The site on this thiamine phosphate synthase/TenI domain-containing protein from Chloroflexota poses a mixed chemical problem. Aromatic and aliphatic side chains, many on loops, lie among lysines, polar residues and exposed backbone, so a binder has to cover the greasy parts without stranding the polar ones. All structures and binding effects described here are computed, and none has been measured at the bench.

Target sequence: MNKLPQKILCFVTPYLPKQEKYNAFLEFTKYAIDGGVNMIQIRDKNTAINLLEKFSEKIYQIAGNEICIMINSKFPSLSSHISGTHFPEEINISKFSSLPKNKLYGQSVHSINSAINSEKNKLDYIIAGSVFKSHSHPNGIYSGTKLIKNISNKTNIPIIAIGGITEQNAESVIESGADGIALISEITKNKNPYNITKSLSKIIGIR

Starting minibinder, 68 residues: NEKLVLSPELVELLSEKVEQLIEDPDPKSALEYFEEVMKRVVLSDDDKKIFKKYHERLKAAKEAAEAQ

Predicted complex (target, then binder):
């Protein structure tokens, strides 16, 4: 069942784990799901799509139909166990003749214009960022919650905010008009992510 | 179950992914992915010729890996 949750807690994977670490990573992911993660984006820029899709089967086995499983890819996923495809900002969706039916589609955006284009292309959601400074990108460009507010005022497309989001700032992101949040390192820095994901779920209004 | 008709942009994106598959450390998995995608897409006659060559390269990569 490919339905977008009303409030989204998204875990973005940092890397595809090595085979000997698969079971540990799957157990970690199960804890995150139990804490309230309802979307998983499988992402590794250095891994071929066949391996990402094979790994997504293992995620599906622990997550079932209730979790949105998205693959970050330039080419749309055709796999039946994947909920949909998340496109990088540089992909021009308007040039596609069609997309597989009964799937979800999202896109990364870094500007109001990209968000408007994603809505025009009838995507199901956007991921907008980076909102806040993070340790992994200390000198990056940060849009703050103003980007989220401006997109929310100019579009009706669901907004997932990403970049430097923590327990301390997540409420401000939701108050600015986000429908969800996406996290990488704030989840992965914990051996057991249950408590952080449970806390974030409460803050954004899942539970 | 309708096949996906590939626009030129989608053909270019698929070609990029297939070039990655040819160098993949798991040639069996790469070939399986390619064959599943080919069942679900529609290509022009010119593109079919190109993708047939990709298919032969993937088969060769699998056979080379099995010989080791």
């Amino acid at each position: 069942m490919n339905k977008l949750p009303q409030k989204i807690l998204c875990f973005v994977t940092p890397y595809l784990p090595k085979q000997e670490k698969y079971n540990a990573f799957l157990e970690f992911t199960k804890y995150a799901i139990d804490g309230g993660v309802n979307m998983i984006q499988i992402r590794d820029k250095n891994t071929a799509i066949n391996l990402l899709e094979k790994f997504s089967e293992k995620i599906y086995q622990i997550a079932g139909n209730e979790i949105c499983i998205m693959i970050n890819s330039k080419f749309p996923s055709l796999s039946s166990h994947i909920s949909g495809t998340h496109f990088p900002e540089e992909i021009n969706i308007s040039k596609f003749s069609s997309l597989p039916k009964n799937k979800l589609y999202g896109q990364s955006v870094h500007s109001i214009n990209s968000a408007i284009n994603s809505e025009k292309n009838k995507l199901d959601y956007i991921i907008a960022g980076s909102v806040f400074k993070s340790h992994s990108h200390p000198n990056g460009i940060y849009s703050g919650t103003k980007l989220i507010k401006n997109i929310s005022n100019k579009t009706n497309i669901p907004i997932i905010a990403i970049g430097g989001i923590t327990e301390q700032n997540a409420e401000s992101v939701i108050e600015s008009g986000a429908d969800g949040i996406a996290l990488i390192s704030e989840i992965t820095k914990n051996k057991n992510p249950y408590n952080i994901t449970k806390s974030l779920s409460k803050i954004i209004g899942i539970r | 179950n309708e096949k996906l008709v590939l626009s030129p942009e989608l053909v270019e994106l698929l070609s990029e992914k297939v070039e990655q598959l040819i160098e993949d450390p798991d040639p069996k998995s790469a070939l399986e992915y390619f064959e599943e995608v080919m069942k679900r897409v529609v290509l022009s006659d010119d593109d079919k010729k190109i993708f047939k060559k990709y298919h032969e390269r993937l088969k060769a990569a699998k056979e080379a890996a099995e010989a080791q």

At the outset, the binder's opening loop runs along target K95, S97 and L99. Helix 1 crosses target F96 and F75 and continues toward I49 and N50, while helix 2 meets target I49, N50, E53 and L78.

## Round 1: E32F

E32F is predicted to render the binder far less potent. The helix 2 glutamate only grazes target K54, and with phenylalanine the complex cannot be placed reliably. Trading a charge near a lysine for an exposed ring may be costly, but so slight a contact hardly explains the size of the loss. The starting design remains the running best.

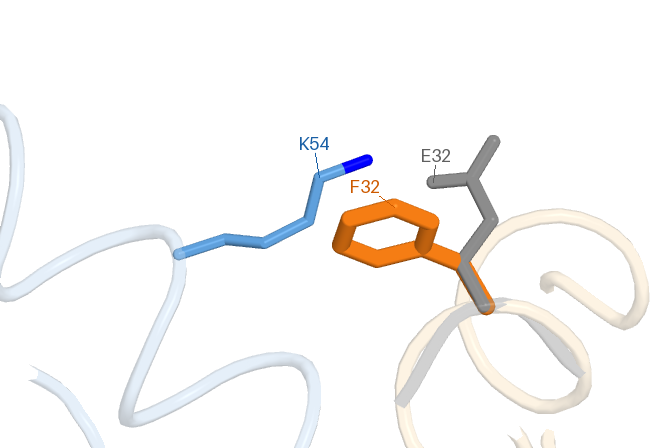
E32F laid onto the earlier design's pose near target K54, with the old side chain gray, the new one orange and target residues blue. Dashes in these pictures mark polar contacts in a single prediction; the description keeps to bonds found in a majority of the models.

## Round 2: S7T

The S7T variant's predicted affinity rises above the running best. Serine, in the opening loop, hydrogen-bonds to the backbone of target K95. Threonine keeps that bond and also rests against target F96 and S97, so its methyl group plausibly adds burial at no polar cost. Elsewhere, binder L4 reaches target F75 and binder D24 bonds to target N50. S7T is carried forward.

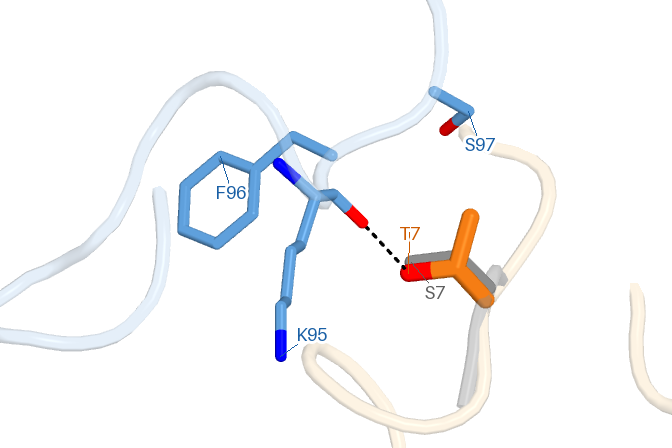
S7T beside target K95, F96 and S97.

## Round 3: L13F

In the L13F variant, the modelled interaction is greatly weakened. This helix 1 leucine nestles among target K74, F75, I91 and F96, whereas phenylalanine yields no trustworthy arrangement. The ring is presumably too large or too flat for that hollow, and leucine stays.

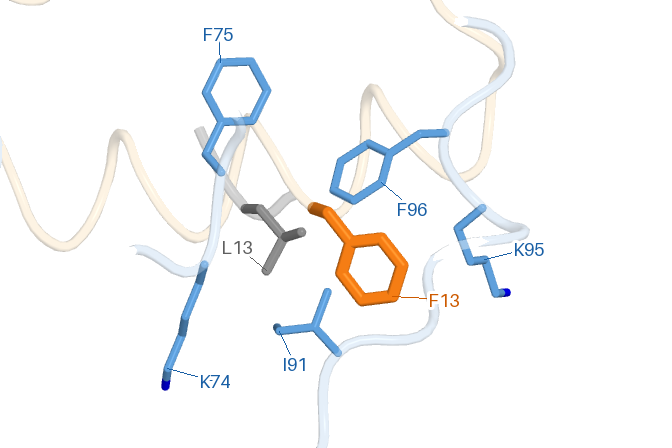
L13F with target K74, F75, I91, K95 and F96.

## Round 4: D24S

For D24S, predicted binding goes up. Aspartate and serine both hydrogen-bond to target N50 from the loop between helices 1 and 2. Neighbouring binder P25 now settles on target L51, although binder L4 leaves target P76. The smaller, neutral side chain may let the loop seat more closely. D24S joins S7T in the running best.

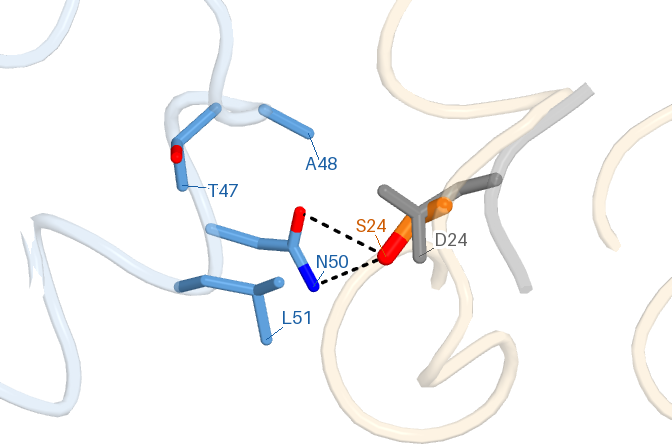
D24S near target T47, A48, N50 and L51.

## Round 5: L14F

With L14F, the binder is expected to hold the target much as before. Either side chain leans on target F75 from helix 1, and binder L4 regains target P76. There seems to be room for a ring here but no clear reward, so leucine is kept.

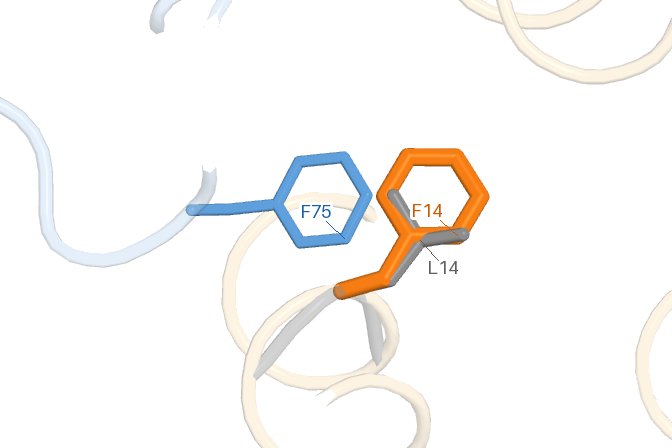
L14F alongside target F75.

## Round 6: L13Q

The L13Q variant, modelled with the target, is a much weaker binder. Glutamine still meets target K74 and F75 but gives up I91 and F96, while binder L4 loses target F75 and picks up P100. An amide is probably a poor match for the nonpolar part of this hollow. The substitution is dropped.

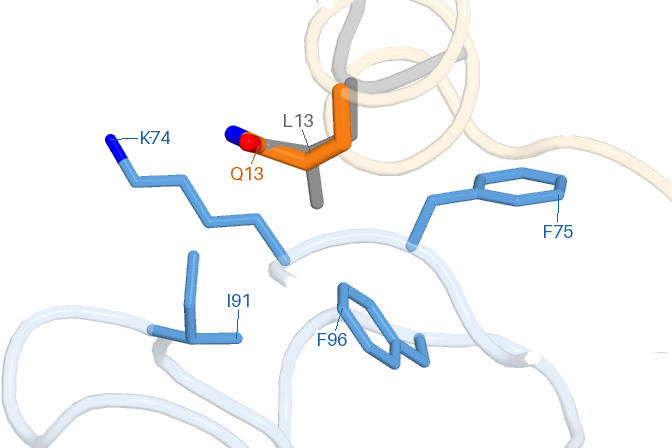
L13Q with target K74, F75, I91 and F96.

## Round 7: L14Q

L14Q renders the binder far less potent in the prediction. Leucine lies against target F75, and with glutamine no dependable complex emerges. Since phenylalanine is tolerated, the likely requirement is hydrophobic cover more than an exact shape. Leucine remains.

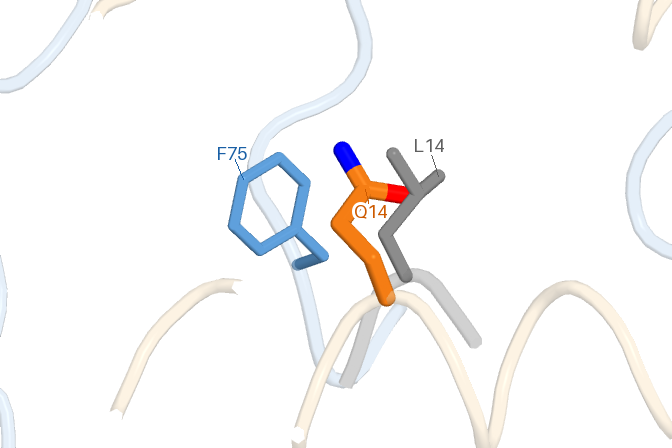
L14Q near target F75.

## Round 8: E2Q

The E2Q variant's computed affinity stays about level with the running best. Near the binder's N terminus, glutamate hydrogen-bonds to the backbone of target K101, while glutamine finds no lasting partner. A bond at such an exposed edge is apparently worth little. E2Q is not taken up.

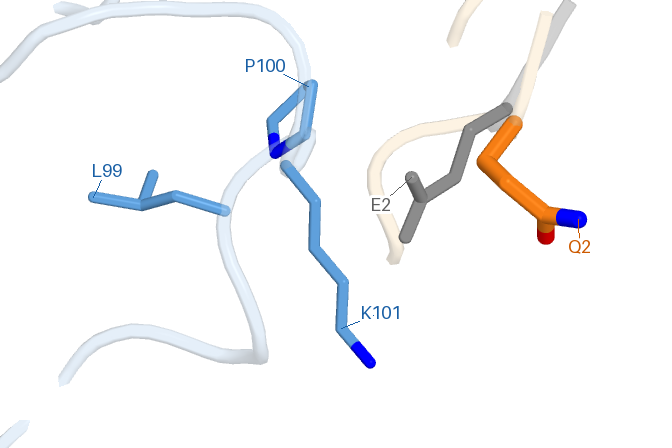
E2Q near target L99, P100 and K101.

## Round 9: K17Q

In the K17Q variant, the predicted interaction is strengthened. Like lysine, glutamine reaches from helix 1 to touch target I49 and hydrogen-bond to target S73. The new contact is a turn away, where binder Q20 bonds to the backbone of target K45. Removing a positive charge near target K74 may also help. The running best becomes S7T/K17Q/D24S.

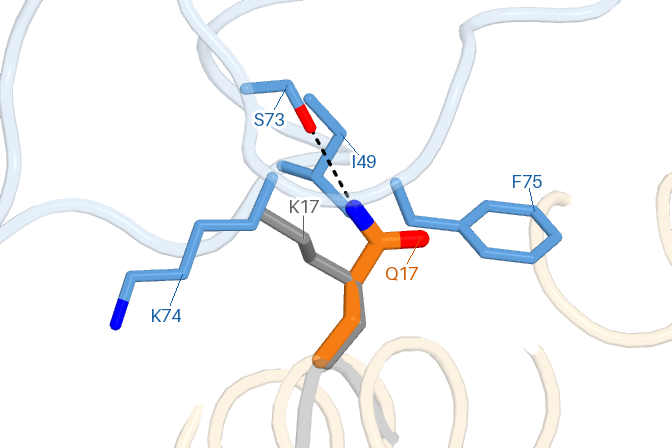
K17Q with target I49, S73, K74 and F75.

## Round 10: V41N

For V41N, computed binding goes down. Valine, in the loop after helix 2, brushes target F75 and L78. Asparagine keeps only the glancing contact with F75, and binder L4 gains target P76. These small shifts explain little, though a polar group may sit badly at the rim of a greasy patch. Valine is retained.

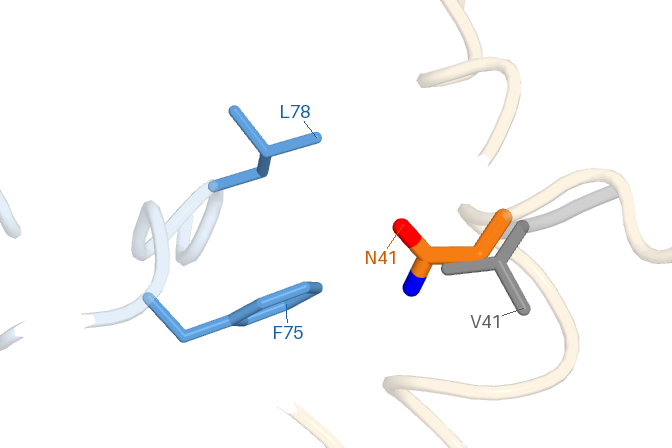
V41N beside target F75 and L78.

## Round 11: L10Y

With L10Y, the binder is predicted to bind far less avidly. Tyrosine meets the same target residues as this helix 1 leucine: F75, P76 and F96. Around it, however, binder T7 and E9 lose target F96 and binder L13 loses target F75, though binder E2 comes to rest on target K101. The larger ring seems to prop its neighbours off the surface, and it is not kept.

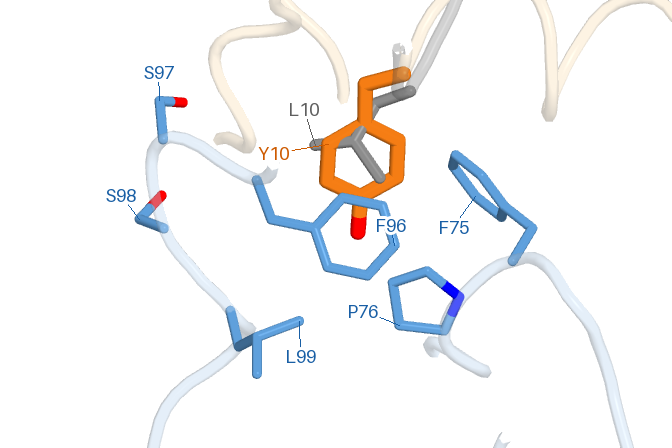
L10Y with target F75, P76, F96, S97, S98 and L99.

## Round 12: S24T

Modelled in the complex, the S24T variant seems about equal to the running best. The loop's hydrogen bond to target N50 survives, while binder Q20 loses its bond to the backbone of target K45. Either small hydroxyl side chain appears to serve, and serine stays.

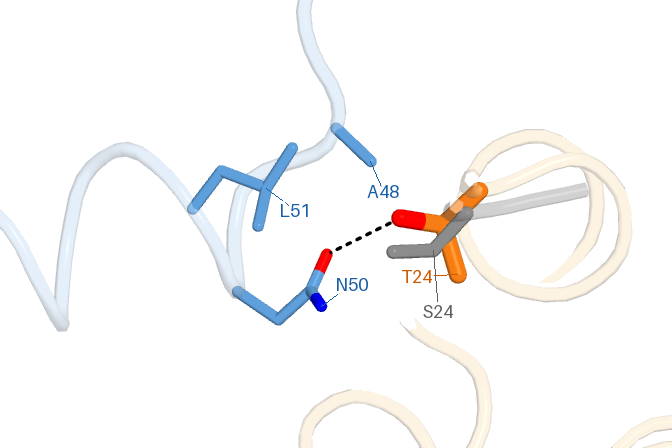
S24T near target A48, N50 and L51.

## Round 13: L6F

L6F is computed to leave the binder much less potent. Both side chains contact target F75 from the opening loop, but with the ring in place binder L4 and L13 lose that residue and binder E9 loses target F96. Binder V37 does gain target L78. The extra bulk probably disturbs the shared packing, and leucine is retained.

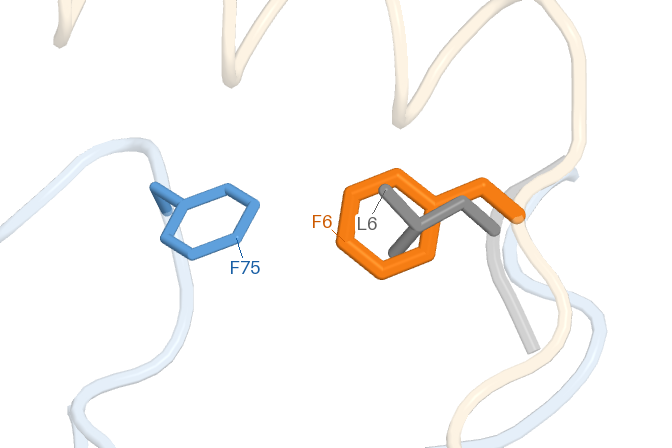
L6F beside target F75.

## Round 14: Q17I

The Q17I variant's predicted affinity sinks below the running best. Isoleucine touches target F75 in place of I49 and cannot make the hydrogen bond to target S73. Along helix 1, binder L13 loses target F75, binder Q20 its bond to target K45, and binder L21 its contact with target I49. The position seems to need a flexible stem with a polar tip, which lysine and glutamine share. Glutamine stays.

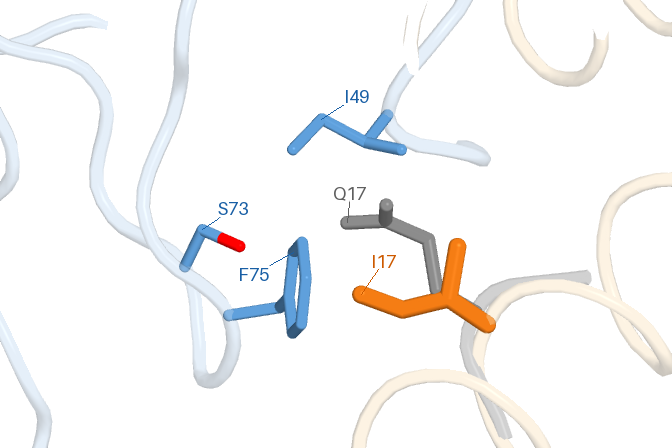
Q17I with target I49, S73 and F75.

## Round 15: V37F

In the V37F variant, the computed interaction is sharply weakened. Valine on helix 2 only skims target F75, whereas phenylalanine presses on both F75 and L78. Meanwhile the backbone of binder D26 loses its hydrogen bond to target N50. The ring may act as a wedge, gaining local contact at the expense of the wider fit. Valine is kept.

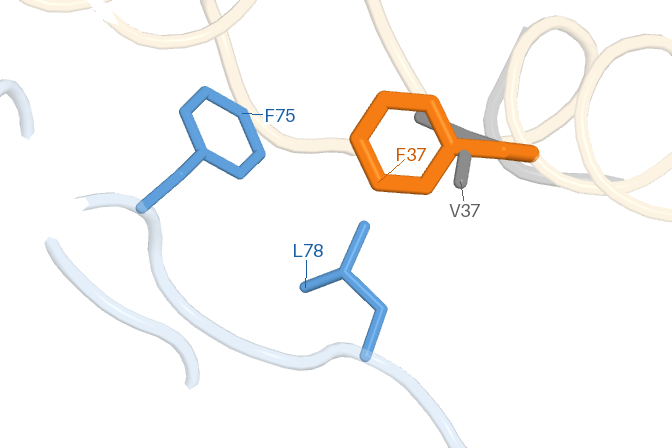
V37F alongside target F75 and L78.

## Round 16: L6V

For L6V, predicted binding goes down. The shorter side chain in the opening loop no longer holds contact with target F75, and binder T7 slips off target F96. Taken with the larger loss for phenylalanine, this suggests that leucine supplies reach without crowding. The running best is unchanged.

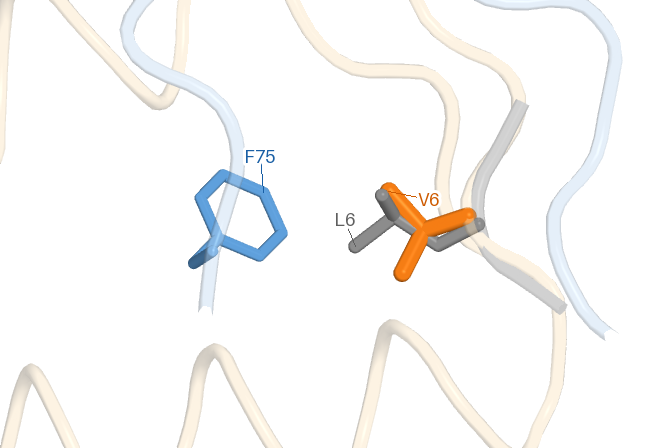
L6V near target F75.

The best design overall is S7T/K17Q/D24S, predicted to bind far better than the start and with a confidently modelled interface.

Final sequence: NEKLVLTPELVELLSEQVEQLIESPDPKSALEYFEEVMKRVVLSDDDKKIFKKYHERLKAAKEAAEAQ

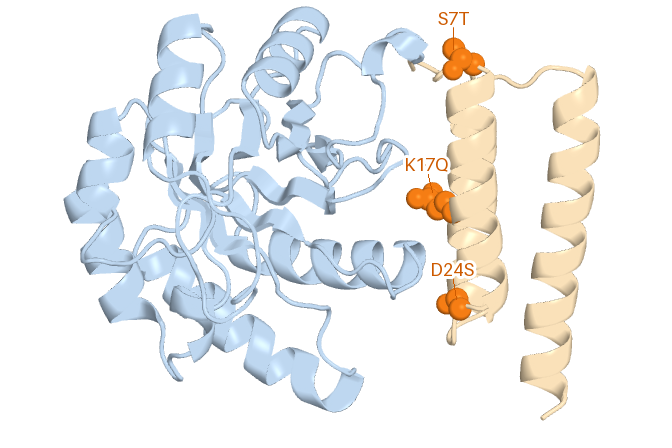
The final complex, with the target pale blue, the binder pale orange and the S7T/K17Q/D24S side chains as orange spheres.

The predictions favor a binder that fits leucines closely around the target's F75 and F96 patch. Binder L6, L10, L13 and L14 carry this centre, and of these only position 14 accepts the aromatic ring tried there.

The predicted gains come from modest polar changes around that centre. Binder position 7 favors threonine, which bonds to the target K95 backbone while touching F96 and S97. Position 17 favors glutamine, spanning target I49 and S73, and position 24 a small hydroxyl side chain facing target N50. In the final model, binder E16 and D26 also form salt bridges with target K74 and K54 respectively, though no round tests them.

The things to avoid on the binder, by these predictions, are aromatic bulk at positions 6, 10, 13, 32 and 37, amides in place of the hydrophobic residues at 13, 14 and 41, a shorter side chain at 6, and loss of the polar tip at 17.